# A nanobody against the core-binding domain of a XerD-like recombinase

The surface covered by this nanobody was a largely helical patch, rich in leucines and edged by loop residues, on the core-binding domain of the XerD-like tyrosine recombinase from Lactococcus lactis subsp. lactis. All structures and effects on binding were computed predictions rather than measurements.

Target: MKLPNEIDEYLASRNFSENTRSNYHYDLVSLQAFFEDKSLTTENLELYKIQISNLSPAAQRRKISSANQYLLFLY

Starting nanobody: EVQLVESGGGLVQPGGSLRLSCAASGFGAIAFAMAWFRQAPGKEREGVSGIYTDSGSTYYADSVKGRFTISSDNAKNTVYLQMNSLRPEDTAVYYCARARPFATNLLSPSEMYYWGKGTLVTVSS

In silico complex, binder last:
């Protein structure tokens, strides 16, 4: 609702390797789904971190990194 | 485009006060944390104060607690640093910074993605 879906535009704007592009696409689709019915607030960003907290540390870092970069692209 | 413009720096005597402003433009509706950093000649950039602009939560380096106050005016997209009881060791270039969306330590420069150009504060008699 409040998070526009510009994932394809974002990925096209970067010169990522195919593996990075594929991983980021997967991560950003999940991010988009999480914010489908939530506003972008510090509180809801923390809830997203909690949702991914059962993943490996490396997966958490990748998801946070892709989410940071995408949100900076949007805003 | 995103811009951060600091103002309010200058020369002040020890014990004096200054108020720094950081006007932000080009930001969307997302709530971001903002912070002030400083860098004295020959030293590394250090965190001074941070604020989460949506919740109003504030954070301070130990060296400035009780003397400096960070605040924001969200309608104006502006963050302020009120600096009281200034000391010569507060002399530095002060930078406004915008944290990445998932930042958790607003005193760490590695969590900042956008920086202003800085404003000089000199505390000297």
């Amino acid at each position: 609702m409040k998070l526009p879906n510009e994932i394809d535009e974002y990925l096209a704007s970067r010169n990522f390797s195919e593996n990075t592009r594929s991983n980021y696409h997967y991560d950003l689709v999940s991010l988009q789904a999480f914010f489908e019915d939530k506003s972008l607030t510090t509180e809801n960003l923390e809830l997203y971190k909690i949702q991914i907290s059962n993943l490996s540390p490396a997966a958490q870092r990748r998801k946070i990194s892709s989410a940071n970069q995408y949100l900076l692209f949007l805003y | 485009e995103v811009q951060l413009v600091e103002s309010g720096g200058g020369l002040v005597q020890p014990g004096g006060s200054l108020r720094l402003s950081c006007a932000a433009s080009g930001f969307g509706a997302i709530a971001f944390a903002m912070a002030w950093f400083r860098q004295a000649p020959g030293k590394e950039r250090e965190g001074v104060s941070g604020i989460y602009t949506d919740s109003g939560s504030t954070y301070y380096a130990d060296s400035v607690k009780g003397r400096f106050t960070i605040s924001s005016d969200n309608a104006k997209n502006t963050v302020y640093l009120q600096m009281n009881s200034l000391r010569p060791e507060d002399t530095a270039v002060y930078y406004c910074a915008r944290a990445r969306p998932f930042a958790t330590n607003l005193l760490s420069p590695s969590e900042m993605y956008y920086w202003g150009k800085g404003t000089l504060v000199t505390v000297s008699s």

Numbering is sequential along each chain and follows no antibody scheme. At the start, the binder's CDR3 laid R100, P101, F102 and Y113 against the helices. In CDR2, Y52 and D54 met target T42, while I30 and F32 of CDR1 reached target Y75.

## CDR3 and the helical face

F102→P probably impaired binding severely, so the starting design remained the running best. The phenylalanine had nestled among target L45, Y48, K49, I64, A67 and N68, with a backbone hydrogen bond to N68, whereas the mutant could not be placed reliably. Proline has little reach and constrains the backbone, and either property might explain the loss.

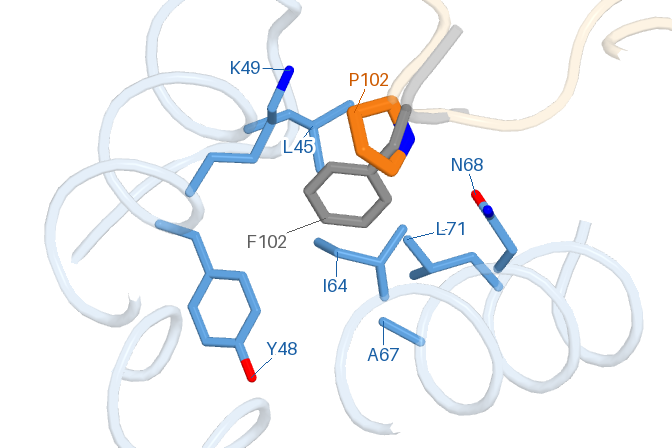
F102→P laid onto the earlier pose near target L45, Y48 and N68, with the old side chain gray, the new one orange and target residues blue. Only one of the repeated predictions is pictured each time, with dashes for its possible hydrogen bonds; some don't hold up in repeat predictions, and the text doesn't count them.

The predicted outcome of D54→E/R100→I/F102→K for engagement of the target was a large loss. Binder D54 had hydrogen-bonded to target T42 and R100 had leaned on target N68, but no dependable binding mode remained. A lysine charge in the mostly nonpolar pocket was a plausible cause, although the other mutations may have contributed.

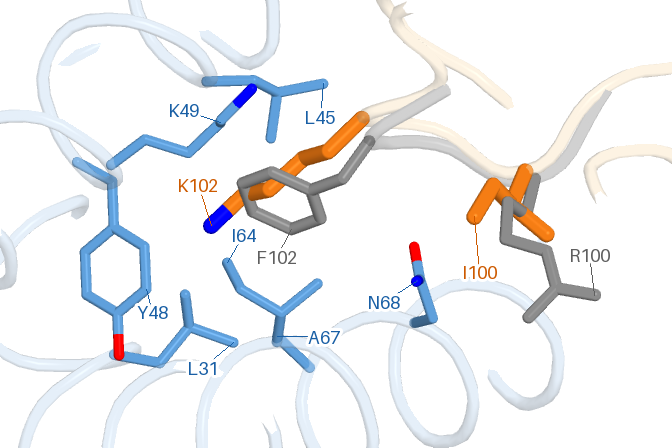
F102→K and R100→I laid onto the earlier pose, with target L45, K49, I64 and N68.

The Y113→R mutant was expected to bind less strongly than the running best. This CDR3 tyrosine had rested against target L72, and with arginine the docking became uncertain. A ring presumably covers a leucine better than a flexible, charged chain does.

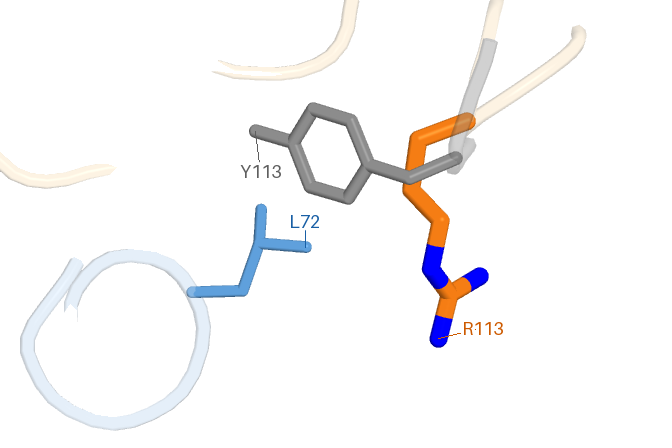
Y113→R beside target L72.

In the D54→G/F102→L/S110→D mutant, modelled recognition of the target was about the same, and the mutations were not kept. Glycine gave up the hydrogen bonds to target T42, and binder position 110 made no lasting contact either way. Leucine stayed in the pocket, losing target Y48 but adding a backbone hydrogen bond to target K49, which binder A103 and T104 now engaged too. Gains and losses may have cancelled.

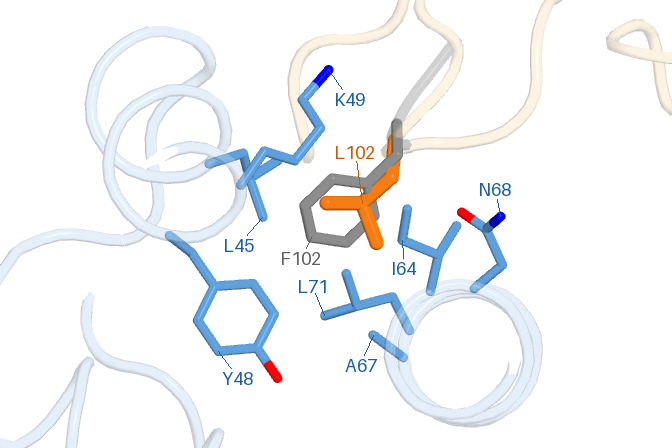
F102→L among target L45, K49, I64 and N68.

Y52→S/P101→G/F102→L probably weakened binding greatly, according to the prediction. Binder Y52 had touched target T42, and P101 had spanned target N68, L71 and L72; the mutant found no convincing position. Since the leucine had just been tolerated in other company, suspicion fell on the lost tyrosine and proline rings, with glycine perhaps also loosening CDR3.

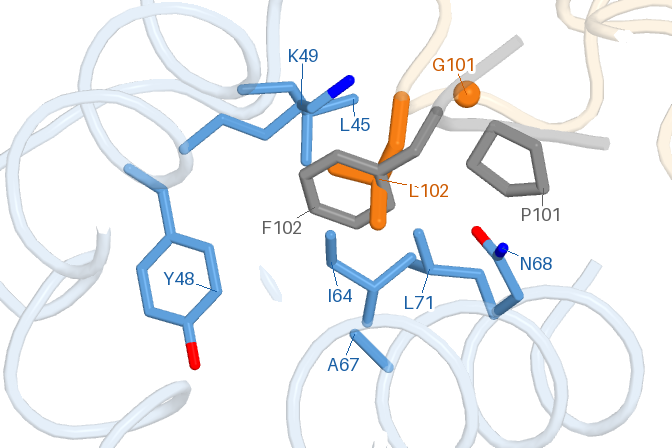
F102→L and P101→G with target L45, N68 and L71.

## CDR1 and the central pocket

For F32→Y, the computed outcome was essentially no change, and phenylalanine stayed. This CDR1 residue had contacted target Y75, whereas tyrosine had no consistent partner. That contact apparently mattered little in this design.

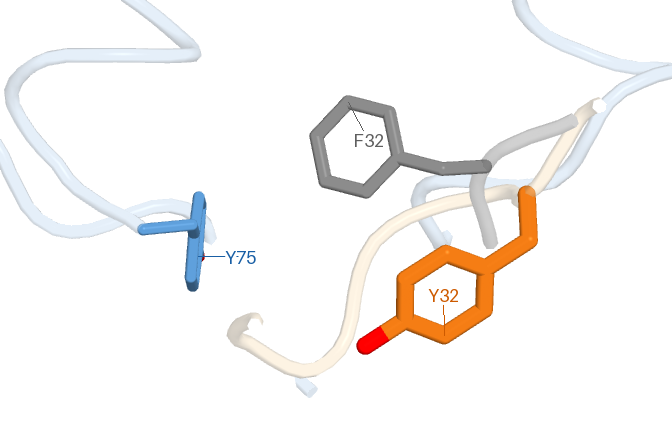
F32→Y near target Y75.

The F102→I mutant was predicted to bind far more strongly than the running best, and replaced it. Isoleucine retained target L45, K49, I64 and N68, including the backbone hydrogen bond, and exchanged Y48 and A67 for L71. The compact, β-branched side chain may have seated the loop better against the helices, though that exchange hardly explained so large a gain.

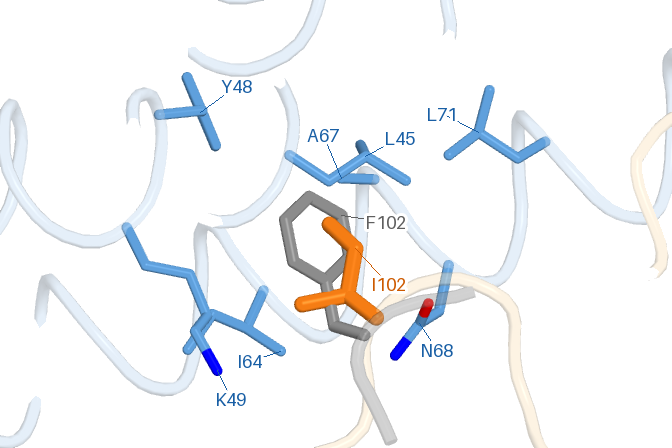
F102→I among target L45, I64, N68 and L71.

In the F32→Y/D54→S/Y113→K mutant, predicted recognition was much poorer, with no trustworthy arrangement of the complex. In the running best, binder F32 now lay against target T41 and L45, where a hydroxyl might have been less welcome. Serine shortened the partner of target T42, and lysine beside target L72 recalled the earlier arginine, but their effects could not be separated.

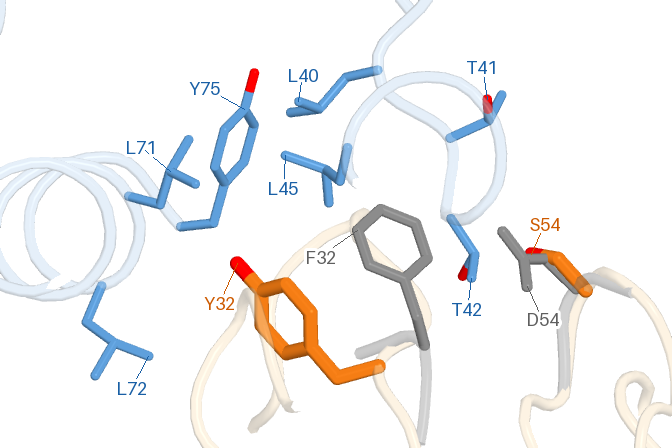
D54→S and F32→Y laid onto the earlier pose, with target T41, T42 and L45.

## Around the pocket: target T42, N68 and L72

R100→L/E111→D/Y113→H probably made little difference to modelled binding and was set aside. Leucine preserved the contact with target N68 and histidine that with target L72, while binder position 111 still had no regular partner. Binder I30 and I102 both slipped off target L71. Neither the arginine's charge nor the tyrosine's hydroxyl seemed essential.

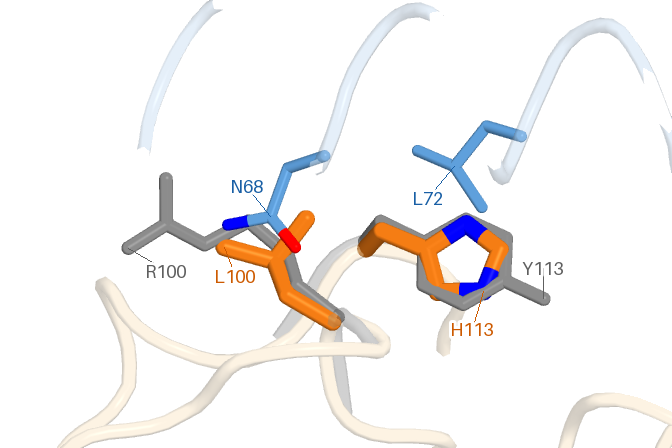
R100→L and Y113→H with target N68 and L72.

The expected result of Y52→R/D54→S/I102→L for engagement was a loss. Arginine only grazed target T42 and E46, and serine kept a hydrogen bond to T42 but not the one to its backbone. Leucine reached target Y48 and A67 and bonded to K49, but left L71, as did binder I30. A looser hold on target T42 or an altered pocket fit could have been responsible.

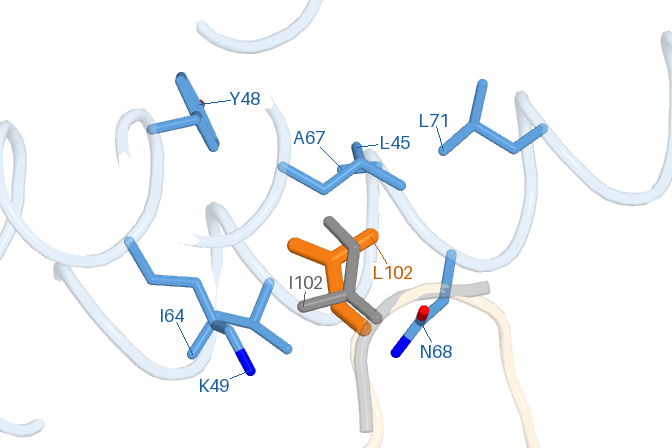
I102→L among target L45, Y48, A67 and L71.

The G28→A/D54→N/P101→I mutant was computed to bind far less strongly than the running best, and its placement was unresolved. Binder G28 had only brushed target Y75, while P101 had sat against target L71 and L72. Asparagine also removed the charge beside target T42. Both mutants lacking the proline fared badly, suggesting that it shaped CDR3, although it was never changed alone.

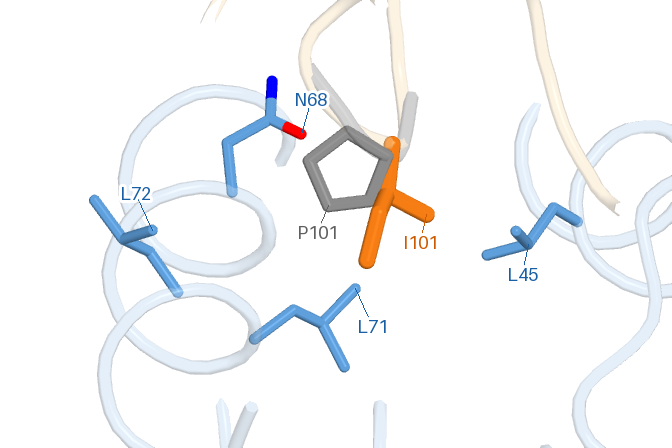
P101→I with target N68, L71 and L72.

## The Y75 edge and the adjoining helices

In the G28→H/Y52→N/Y113→H mutant, predicted recognition was better, and all three mutations joined I102 in the running best. H28 lay against target Y75, offering a ring where glycine had no side chain, while N52 and H113 maintained contact with target T42 and L72, respectively. Binder I30 withdrew from target L40, L71 and Y75. Meanwhile, binder F32 reached Y75, binder R98 hydrogen-bonded to that tyrosine's backbone, and binder T104 bonded to target K49. This rearrangement plausibly helped, but no single mutation could be credited.

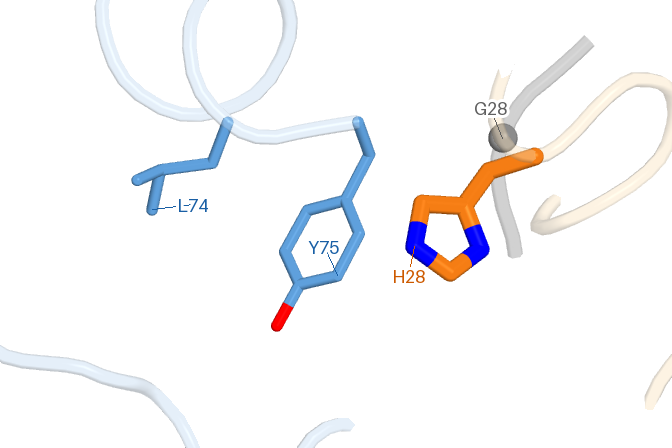
G28→H beside target L74 and Y75.

R98→S probably cost a great deal of predicted affinity, and arginine was retained. Serine, at the base of CDR3, lost the hydrogen bond to the backbone of target Y75, presumably for lack of reach. Binder F32 also left target L45 and Y75 as binder I30 returned to target L40 and Y75, suggesting that arginine had secured the new arrangement.

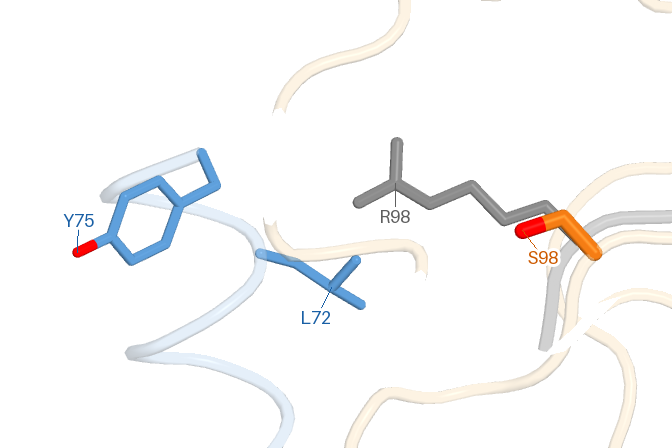
R98→S with target L72 and Y75.

The modelled outcome of F27→Y/R100→L/I102→M for engagement was an improvement, making this the running best. Methionine added target Y48 and A67 and a backbone hydrogen bond to K49, while keeping the bond to N68. Binder L100 still met target N68, and Y27 in CDR1 only skimmed target L74 and Y75, where phenylalanine had pressed against Y75. A long, pliable, nonpolar side chain may have filled the pocket better, but methionine was not tested alone.

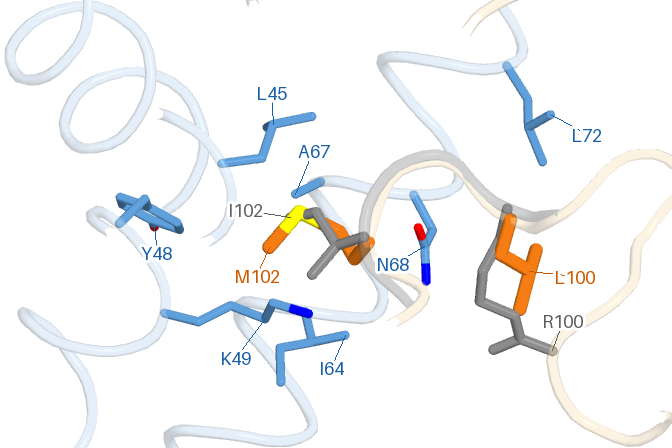
I102→M and R100→L with target Y48, K49, A67 and N68.

The F32→Y mutant of this design was predicted to bind much less strongly than the running best. Phenylalanine had by now settled among target M1, L40, T42 and Y75, whereas tyrosine scarcely reached T42. Binder H28 and R98 lost their hold on target Y75, and new contacts from binder I30 and A31 evidently did not compensate. The hydroxyl tolerated at the start apparently no longer fitted once the ring was more enclosed.

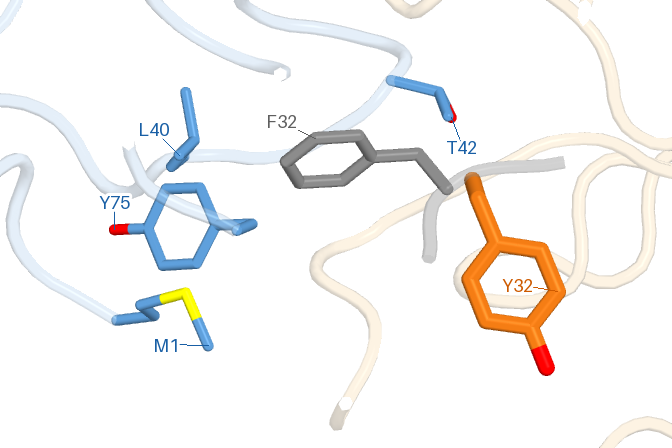
F32→Y with target M1, L40, T42 and Y75.

With R98→S made in the same running best, computed recognition was far poorer. The hydrogen bond to the backbone of target Y75 disappeared again, and binder P101 lost target N68. Seeing this in two backgrounds strengthened the case for arginine as an anchor.

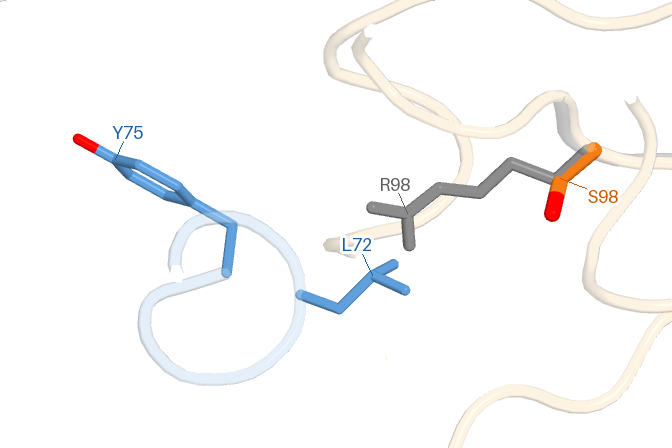
R98→S near target L72 and Y75.

## What the surface asks of a binder

The best design overall carried F27→Y/G28→H/Y52→N/R100→L/F102→M/Y113→H and was predicted to bind far better than the starting nanobody.

Final nanobody: EVQLVESGGGLVQPGGSLRLSCAASGYHAIAFAMAWFRQAPGKEREGVSGINTDSGSTYYADSVKGRFTISSDNAKNTVYLQMNSLRPEDTAVYYCARALPMATNLLSPSEMHYWGKGTLVTVSS

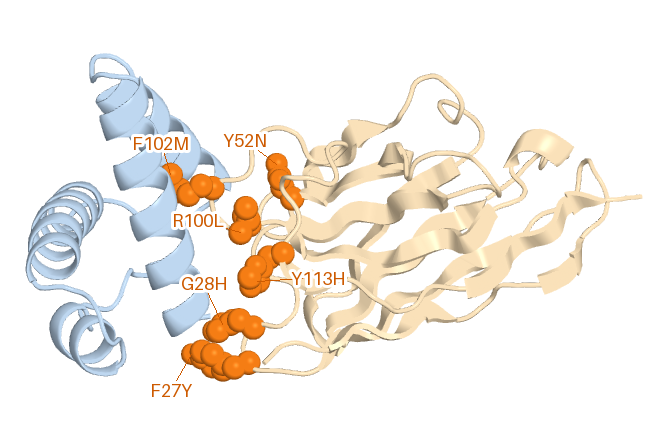
The whole final complex, with the target pale blue, the binder pale orange and side chains that differ from the start as orange spheres.

The predictions favored a nonpolar side chain at binder position 102, in the pocket around target L45, K49, I64 and N68: isoleucine helped alone, and methionine in combination. At the target's Y75 edge, they favored binder R98 for its backbone hydrogen bond and F32 for a snug fit, with H28 alongside. They also supported keeping binder P101 against the helical leucines and a tyrosine or histidine at 113 over target L72. Binder D54 supplied hydrogen bonds to target T42 but was dispensable in one combination, and position 100 accepted arginine or leucine.

The binder changes they disfavored were proline at 102, arginine at 113, serine at 98 and tyrosine at 32 once that ring was enclosed. On the weaker evidence of combined mutations, they also argued against lysine at 102 or 113 and against replacing P101.